The target was an acyl carrier protein from Bacteroidales.

Target sequence: IFTMEINEFIEKFAEVVEVEDASALNADTKFRDLDEWSSLAGLSVITMFDEDFNVELTVAEFRQAVTVGDLYNMLEK

Starting nanobody binder, numbered sequentially like the target: EVQLVESGGGQVETGGSLRLSCQASGSYSSISFIAWFRQRPGKEREFVATILMKSGSITYGSSVKGRFTISRDNAKSTVYLQMNSLKPEDTAVYYCYALYRGGRSWGQGTQVTVSS

Here is the predicted structure of the unmutated complex.
């Protein structure tokens, strides 16, 4: 059973991507449009899924996500 | 802490091959992923390839897919980049990068020059 709140996920995401102002993020944010976004950010997010949530997110699955909310929904199997 | 040392760069003709090595020292088992990046003259660093150390999952940048192969030898704490069918646009400084718990590290870079 999945129990993490989306706001808690957004805070982890912001930390991993090193977003300066996390309060500007929400579920509808297109994360590739963030100034902080880079290929390193993408690899760090995939690693966060594996290490912090025990979810193996493939690169192909990651490429399907557009918004932060899309990523949050991928925490479910 | 993890330190990275790249080697294997050099000059090669178009169509040739080189194999780069990224040797890690320190806490190799703490590394989450190792990736190769390159910086072509006048350009920003761009992603080349990565391997996730836990799962072994491998990803390539679109410009190198089919020509480059990433691999590892955990006994030697080393990740390799086999570069085949090299082109002049592959000329760059190649860097390895590690993300680990407690930090992140770049290597010093190794020059690859592909002549026509």
């Amino acid at each position: 059973i999945f129990t993490m709140e989306i706001n808690e996920f957004i805070e982890k995401f912001a930390e991993v991507v090193e977003v300066e102002d996390a309060s500007a993020l929400n579920a509808d944010t297109k994360f590739r449009d963030l100034d902080e976004w880079s290929s390193l950010a993408g690899l760090s997010v995939i690693t966060m899924f594996d290490e912090d949530f025990n979810v193996e997110l493939t690169v192909a699955e990651f490429r399907q996500a557009v918004t932060v909310g899309d990523l949050y929904n991928m925490l479910e199997k | 802490e993890v330190q990275l040392v790249e080697s294997g760069g050099g000059q090669v003709e178009t169509g040739g091959s080189l194999r780069l090595s990224c040797q890690a020292s320190g806490s190799y088992s703490s590394i989450s992923f190792i990736a190769w990046f390159r910086q072509r003259p006048g350009k920003e660093r761009e992603f080349v390839a990565t391997i996730l150390m836990k799962s072994g999952s491998i990803t390539y940048g679109s410009s190198v897919k089919g020509r480059f192969t990433i691999s590892r030898d955990n006994a030697k704490s080393t990740v390799y980049l086999q570069m085949n069918s090299l082109k002049p646009e592959d000329t760059a400084v190649y860097y390895c990068y590690a993300l680990y718990r407690g930090g992140r590290s770049w290597g010093q870079g190794t020059q690859v020059t592909v002549s026509s």

All structures and binding effects described here were computed, and none was measured.

The first round combined three replacements in the binder, S32K, L52S and L99Y, which together were predicted to harm binding. In the starting design, S32 of CDR1 hydrogen-bonded to target E51, L52 of CDR2 grazed target I46 and T47, and L99 of CDR3 rested against target S44. The variant could not be placed on the target with confidence, so its contacts offered no explanation and no single replacement could be blamed. The starting design remained the parent.

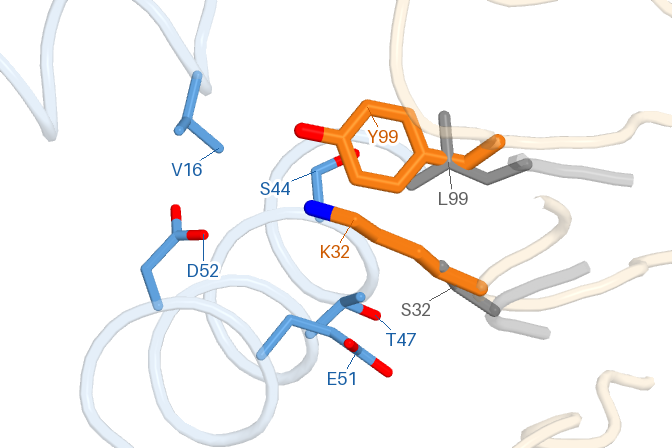
Binder replacements S32K and L99Y near target S44, T47, E51 and D52, with old side chains in gray, new ones in orange and target residues in blue. Each close-up shows one of several predicted models, with close polar atoms joined by dashes; the text counts only contacts that most of the models share.

In the second round, S55T, Y97G and R104V jointly reduced the predicted affinity. The parent's S55, in CDR2, lay at the edge of target E56. In CDR3, Y97 leaned on target L40 and R104 formed a salt bridge with target E18. Removing an aromatic ring and a positive charge together may have cost too much, but no reliable pose emerged to show this. The parent was kept.

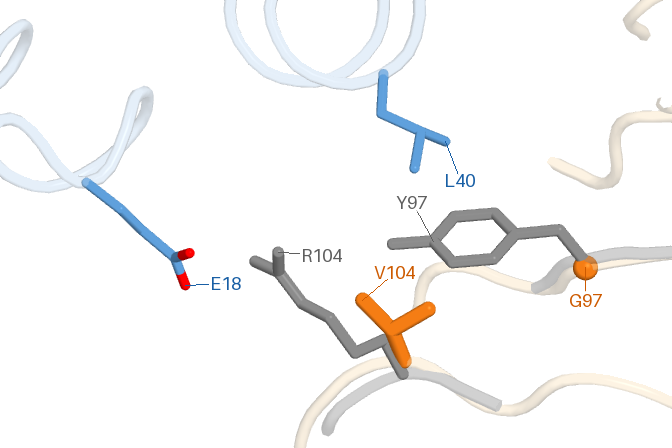
R104V and Y97G with target E18 and L40, the variant laid onto the earlier design's pose.

Carrying F33A in CDR1, the binder was predicted to bind better than the parent. F33 had lain against L43 and T47 on a target helix, whereas alanine met only T47. Binder L52 now settled against target T47 and D50, S32 traded its hydrogen bond to target E51 for packing, and framework F47 lost contact with target L43. The ring had probably been too bulky to let the neighboring residues seat well. F33A was carried forward.

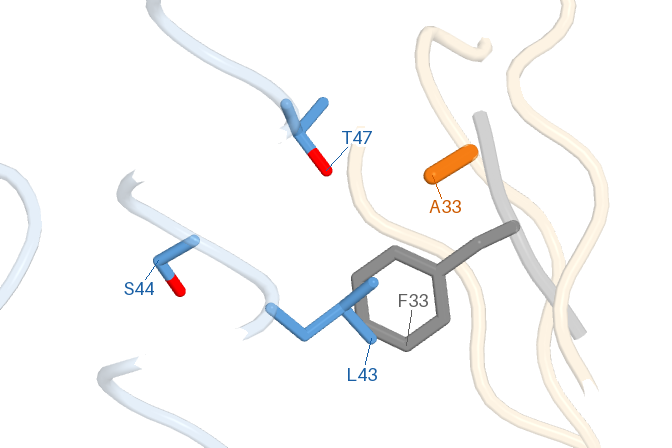
F33A beside target L43, S44 and T47.

With K54R in CDR2, the computed affinity was on par with that of the new parent. Lysine had lain along target E51, hydrogen-bonding to its backbone and to target N54. Arginine turned to target D50, making a salt bridge and a backbone hydrogen bond, and rested against N54. Elsewhere, binder T59 gained contact with target V59, while R104 lost some of its hold on target V16 and E18. One set of interactions seemed to have been exchanged for an equivalent set, and lysine was retained.

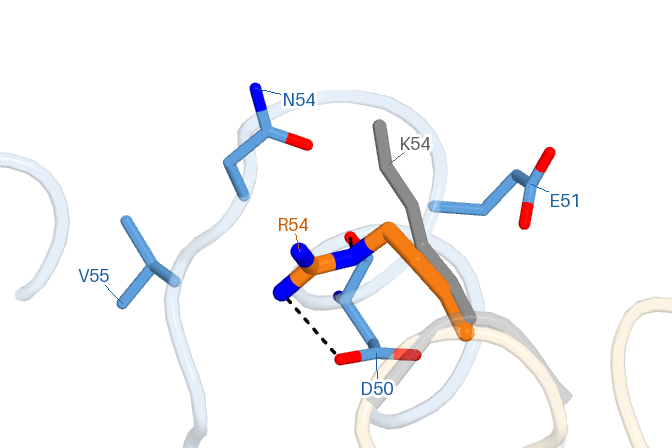
K54R with target D50, E51, N54 and V55.

At the same position, K54L was harmful to predicted binding. Leucine could lie against target D50, but its side chain could not replace the hydrogen bonds from lysine to the target's N54 and E51 backbone. Since arginine had been tolerated, this acidic end of the target helix appeared to prefer a long, positively charged hydrogen-bond donor. The replacement was dropped.

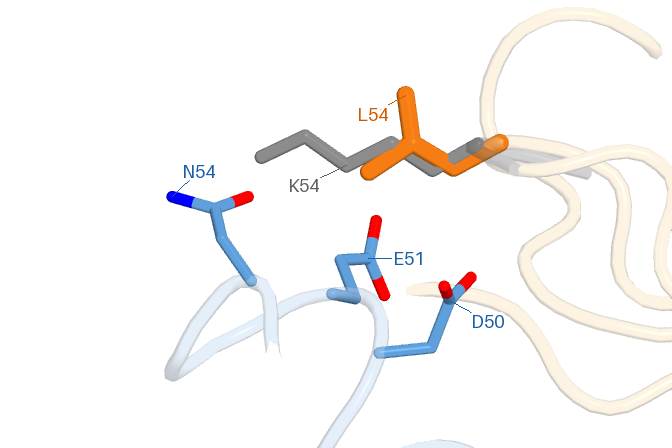
K54L with target D50, E51 and N54.

The R104G replacement was neutral with respect to predicted affinity. Arginine had made a salt bridge with target E18 and a hydrogen bond to the backbone of target V16, and glycine made no lasting contact. Small gains appeared elsewhere, including binder F37 against target S39 and T59 against target V59. These may have compensated, or the salt bridge may have been worth little, as is common for ion pairs exposed to water. The parent kept R104.

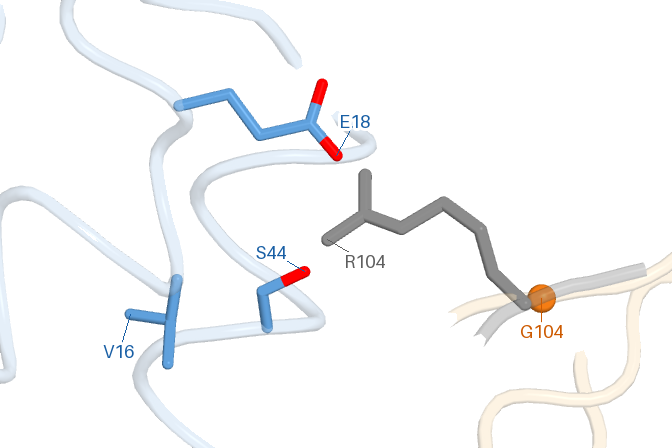
R104G with target V16, E18 and S44.

Carrying A33V, the binder was expected to bind worse than the parent. Although larger than alanine, valine only brushed target L43 and T47. Binder L52 shifted from target T47 and D50 to I46, and K54 lost its hydrogen bond to the backbone of target E51. Taken with the result for phenylalanine, this suggested that extra bulk at position 33 disturbed the fit of CDR2. Alanine stayed.

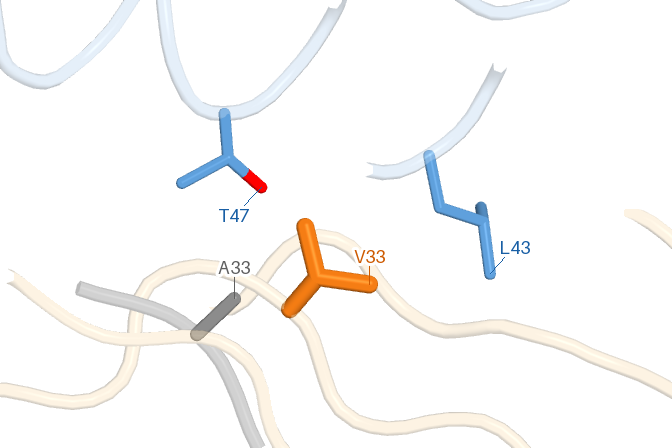
A33V beside target L43 and T47.

With T59F in CDR2, the modelled affinity improved over that of the parent. Threonine had scarcely reached target V59, whereas phenylalanine lay against both V59 and I46. The ring plausibly covered a nonpolar patch that the small, polar side chain had left open. The gain came even though binder R104 loosened its contacts with target V16 and E18. This variant became the parent.

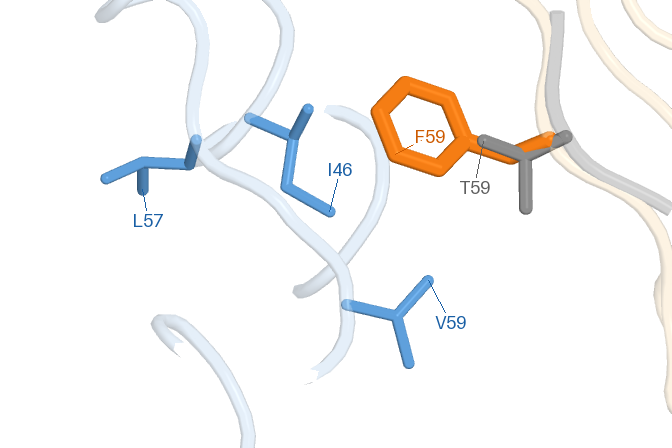
T59F with target I46, L57 and V59.

The next round brought together S32G, K54R and Y97I, a combination predicted to benefit binding. Serine had rested on target E51, while glycine only skimmed T47 and E51. R54 moved from the lysine's site at target E51 to form a salt bridge and a backbone hydrogen bond with D50, and it also hydrogen-bonded to N54. I97 kept the tyrosine's contact with target L40 but not that with L43. In CDR3, R101 gained a salt bridge to target D52, and R104 recovered its contacts with target V16 and E18. K54R alone had been neutral in an earlier parent, and the other two were not isolated, so the credit belonged to the set. All three were carried forward.

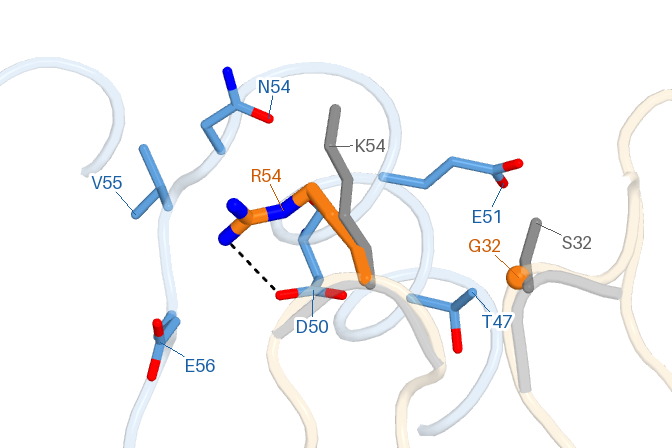
K54R and S32G with target T47, D50, E51, N54 and E56.

The G32K replacement reduced the predicted affinity. Where glycine had made only glancing contact, lysine lay along target T47 and E51 and formed a salt bridge with D52. However, binder R101 lost its own salt bridge to that aspartate, and S55 lost its backbone hydrogen bond to target D50. The added charge seemed to displace existing interactions, and glycine was kept.

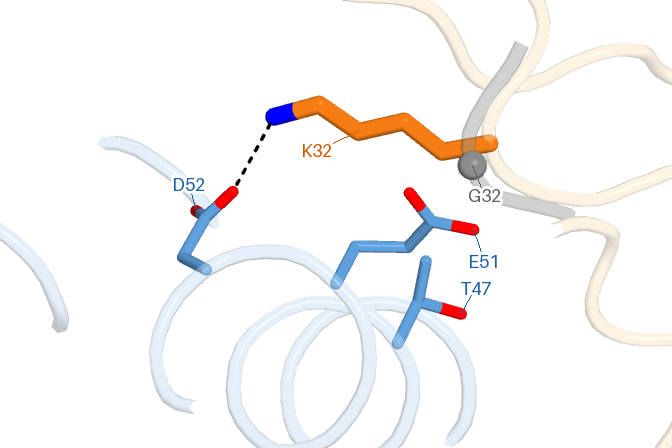
G32K with target T47, E51 and D52.

Carrying G32R instead, the binder was again predicted to bind worse than the parent. Arginine likewise reached target E51 and paired with D52, this time with no evident loss elsewhere, so the contacts did not explain the decline. Both long, basic side chains may have paid more in lost mobility and hydration than the salt bridge returned. Position 32 remained glycine.

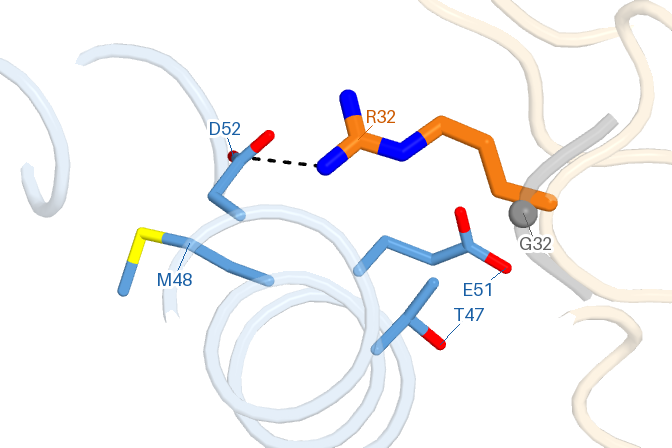
G32R with target T47, M48, E51 and D52.

With L99A in CDR3, the computed affinity fell far below that of the parent. Leucine had fitted against target L43 and S44, while alanine touched L43 and T47. The change spread to CDR2, where F59 lost target I46, and S55 lost both its backbone hydrogen bond to target D50 and its packing against E56. Leucine probably supplied nonpolar bulk that set the position of the whole binder on the helix. It was retained.

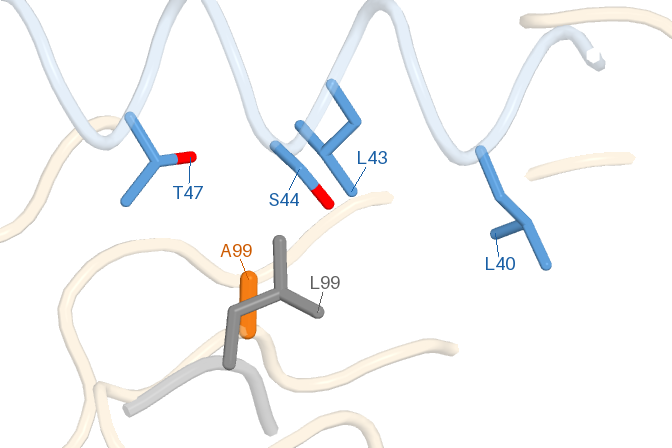
L99A with target L40, L43, S44 and T47.

The larger replacement L99F was also harmful to predicted binding, though less so. Phenylalanine kept target L43 and S44 and added L40, but binder F59 again came away from target I46, and R104 no longer lay against target E18. With both a smaller and a larger side chain faring worse, the site appeared to be matched to the size and shape of leucine. The parent was unchanged.

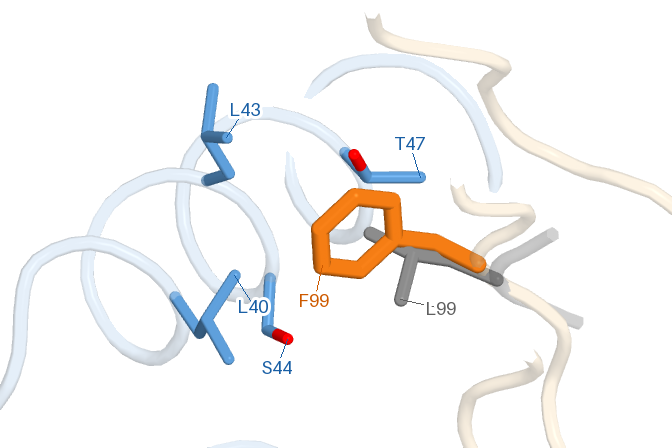
L99F with target L40, L43, S44 and T47.

In CDR2, the R54W replacement lowered the predicted affinity. Tryptophan lay against target D50 and E51 and had a backbone hydrogen bond to D50, but the salt bridge to D50 and the hydrogen bond to target N54 were gone. Binder F59 also lost target I46. As with leucine earlier, nonpolar surface seemed a poor substitute for positive charge here, and arginine stayed.

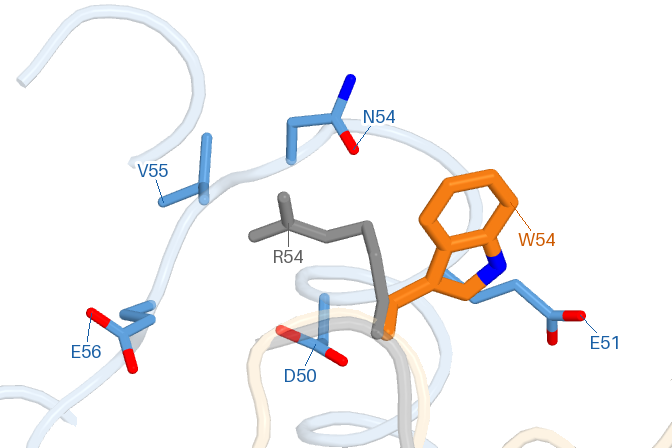
R54W with target D50, E51, N54 and E56.

Carrying S55R, I97M and R104L, the binder was predicted to bind far worse than the parent. S55 had hydrogen-bonded to target D50 through both backbone and side chain. R55 instead formed a salt bridge with D50 and a hydrogen bond to the backbone of target N54, while its neighbor R54 stopped packing against D50. M97 only grazed target L40 and L43, where isoleucine had sat against L40. L104 kept contact with L40 but gave up the arginine's polar links to target V16, E18 and S44. Crowding at D50 and looser packing at L40 were both plausible causes, but the effects could not be separated. None of the three was adopted.

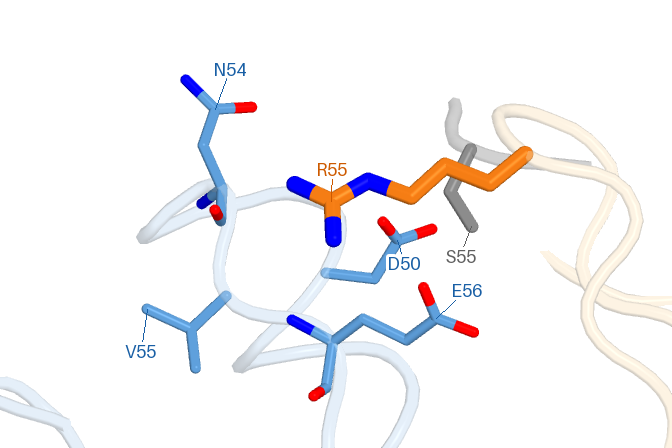
S55R with target D50, N54, V55 and E56.

With S55D alone, the modelled affinity declined steeply relative to the parent. Serine had hydrogen-bonded to target D50 and rested against E56. Aspartate lost these interactions and placed a negative charge close to both carboxylates, making repulsion the likely cause. Serine was kept.

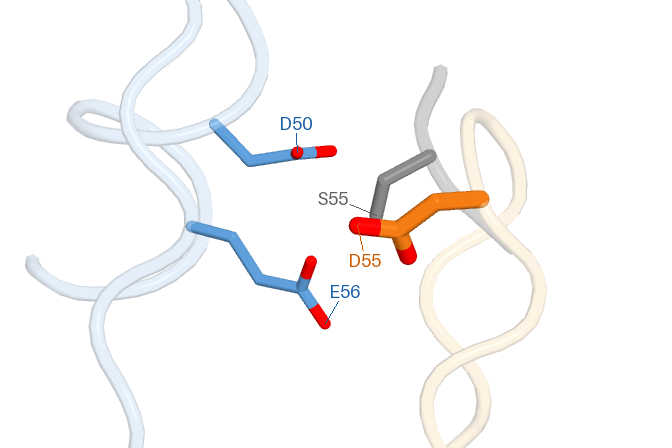
S55D with target D50 and E56.

For binding to the target, R54G was predicted to be harmful. Glycine hardly reached target D50, and the arginine's salt bridge and hydrogen bonds to D50 and N54 disappeared. A new contact between binder L99 and target T47 evidently did not make up for them. Deleting the side chain thus agreed with making it nonpolar, in that both pointed to a need for a basic residue. The parent was retained.

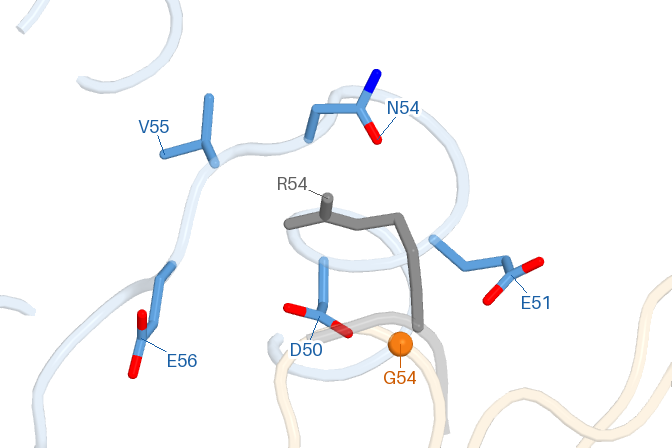
R54G with target D50, E51, N54 and E56.

The best design overall was the one from the ninth round, carrying S32G, F33A, K54R, T59F and Y97I. It was predicted to bind far better than the starting design, and its interface was modelled with confidence.

Final binder sequence: EVQLVESGGGQVETGGSLRLSCQASGSYSSIGAIAWFRQRPGKEREFVATILMRSGSIFYGSSVKGRFTISRDNAKSTVYLQMNSLKPEDTAVYYCIALYRGGRSWGQGTQVTVSS

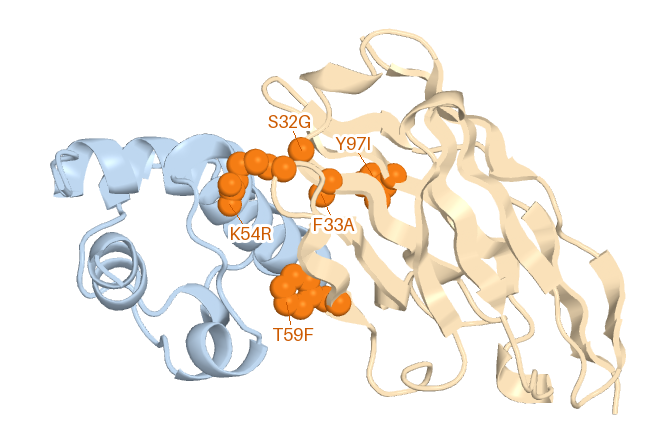
The final complex, with the target in pale blue, the binder in pale orange and the side chains that differ from the start as orange spheres.

The predictions favored a binder that covered the target's helical stretch from L40 to T47 with nonpolar side chains of well-matched size. Binder F37 and I97 met target L40, and F37, T50 and L99 met target L43. Leucine was preferred at position 99 over both alanine and phenylalanine. An aromatic ring at binder position 59 suited the patch formed by target I46 and V59, whereas position 33, facing target T47, did best with a side chain as small as alanine.

At the target's acidic edge, from D50 to E56, the predictions favored arginine or lysine at binder position 54 and the small, neutral hydrogen-bond donor serine at 55. Binder S57 with target E56 and R101 with target D52 completed this edge, though neither was varied. R104 bridged to target E18 but had been dispensable in an earlier parent. The changes to avoid were a negative charge at 55, loss of the positive charge at 54, a cavity or an aromatic ring at 99, added bulk at 33, and a long basic side chain at 32, even one that formed a new salt bridge.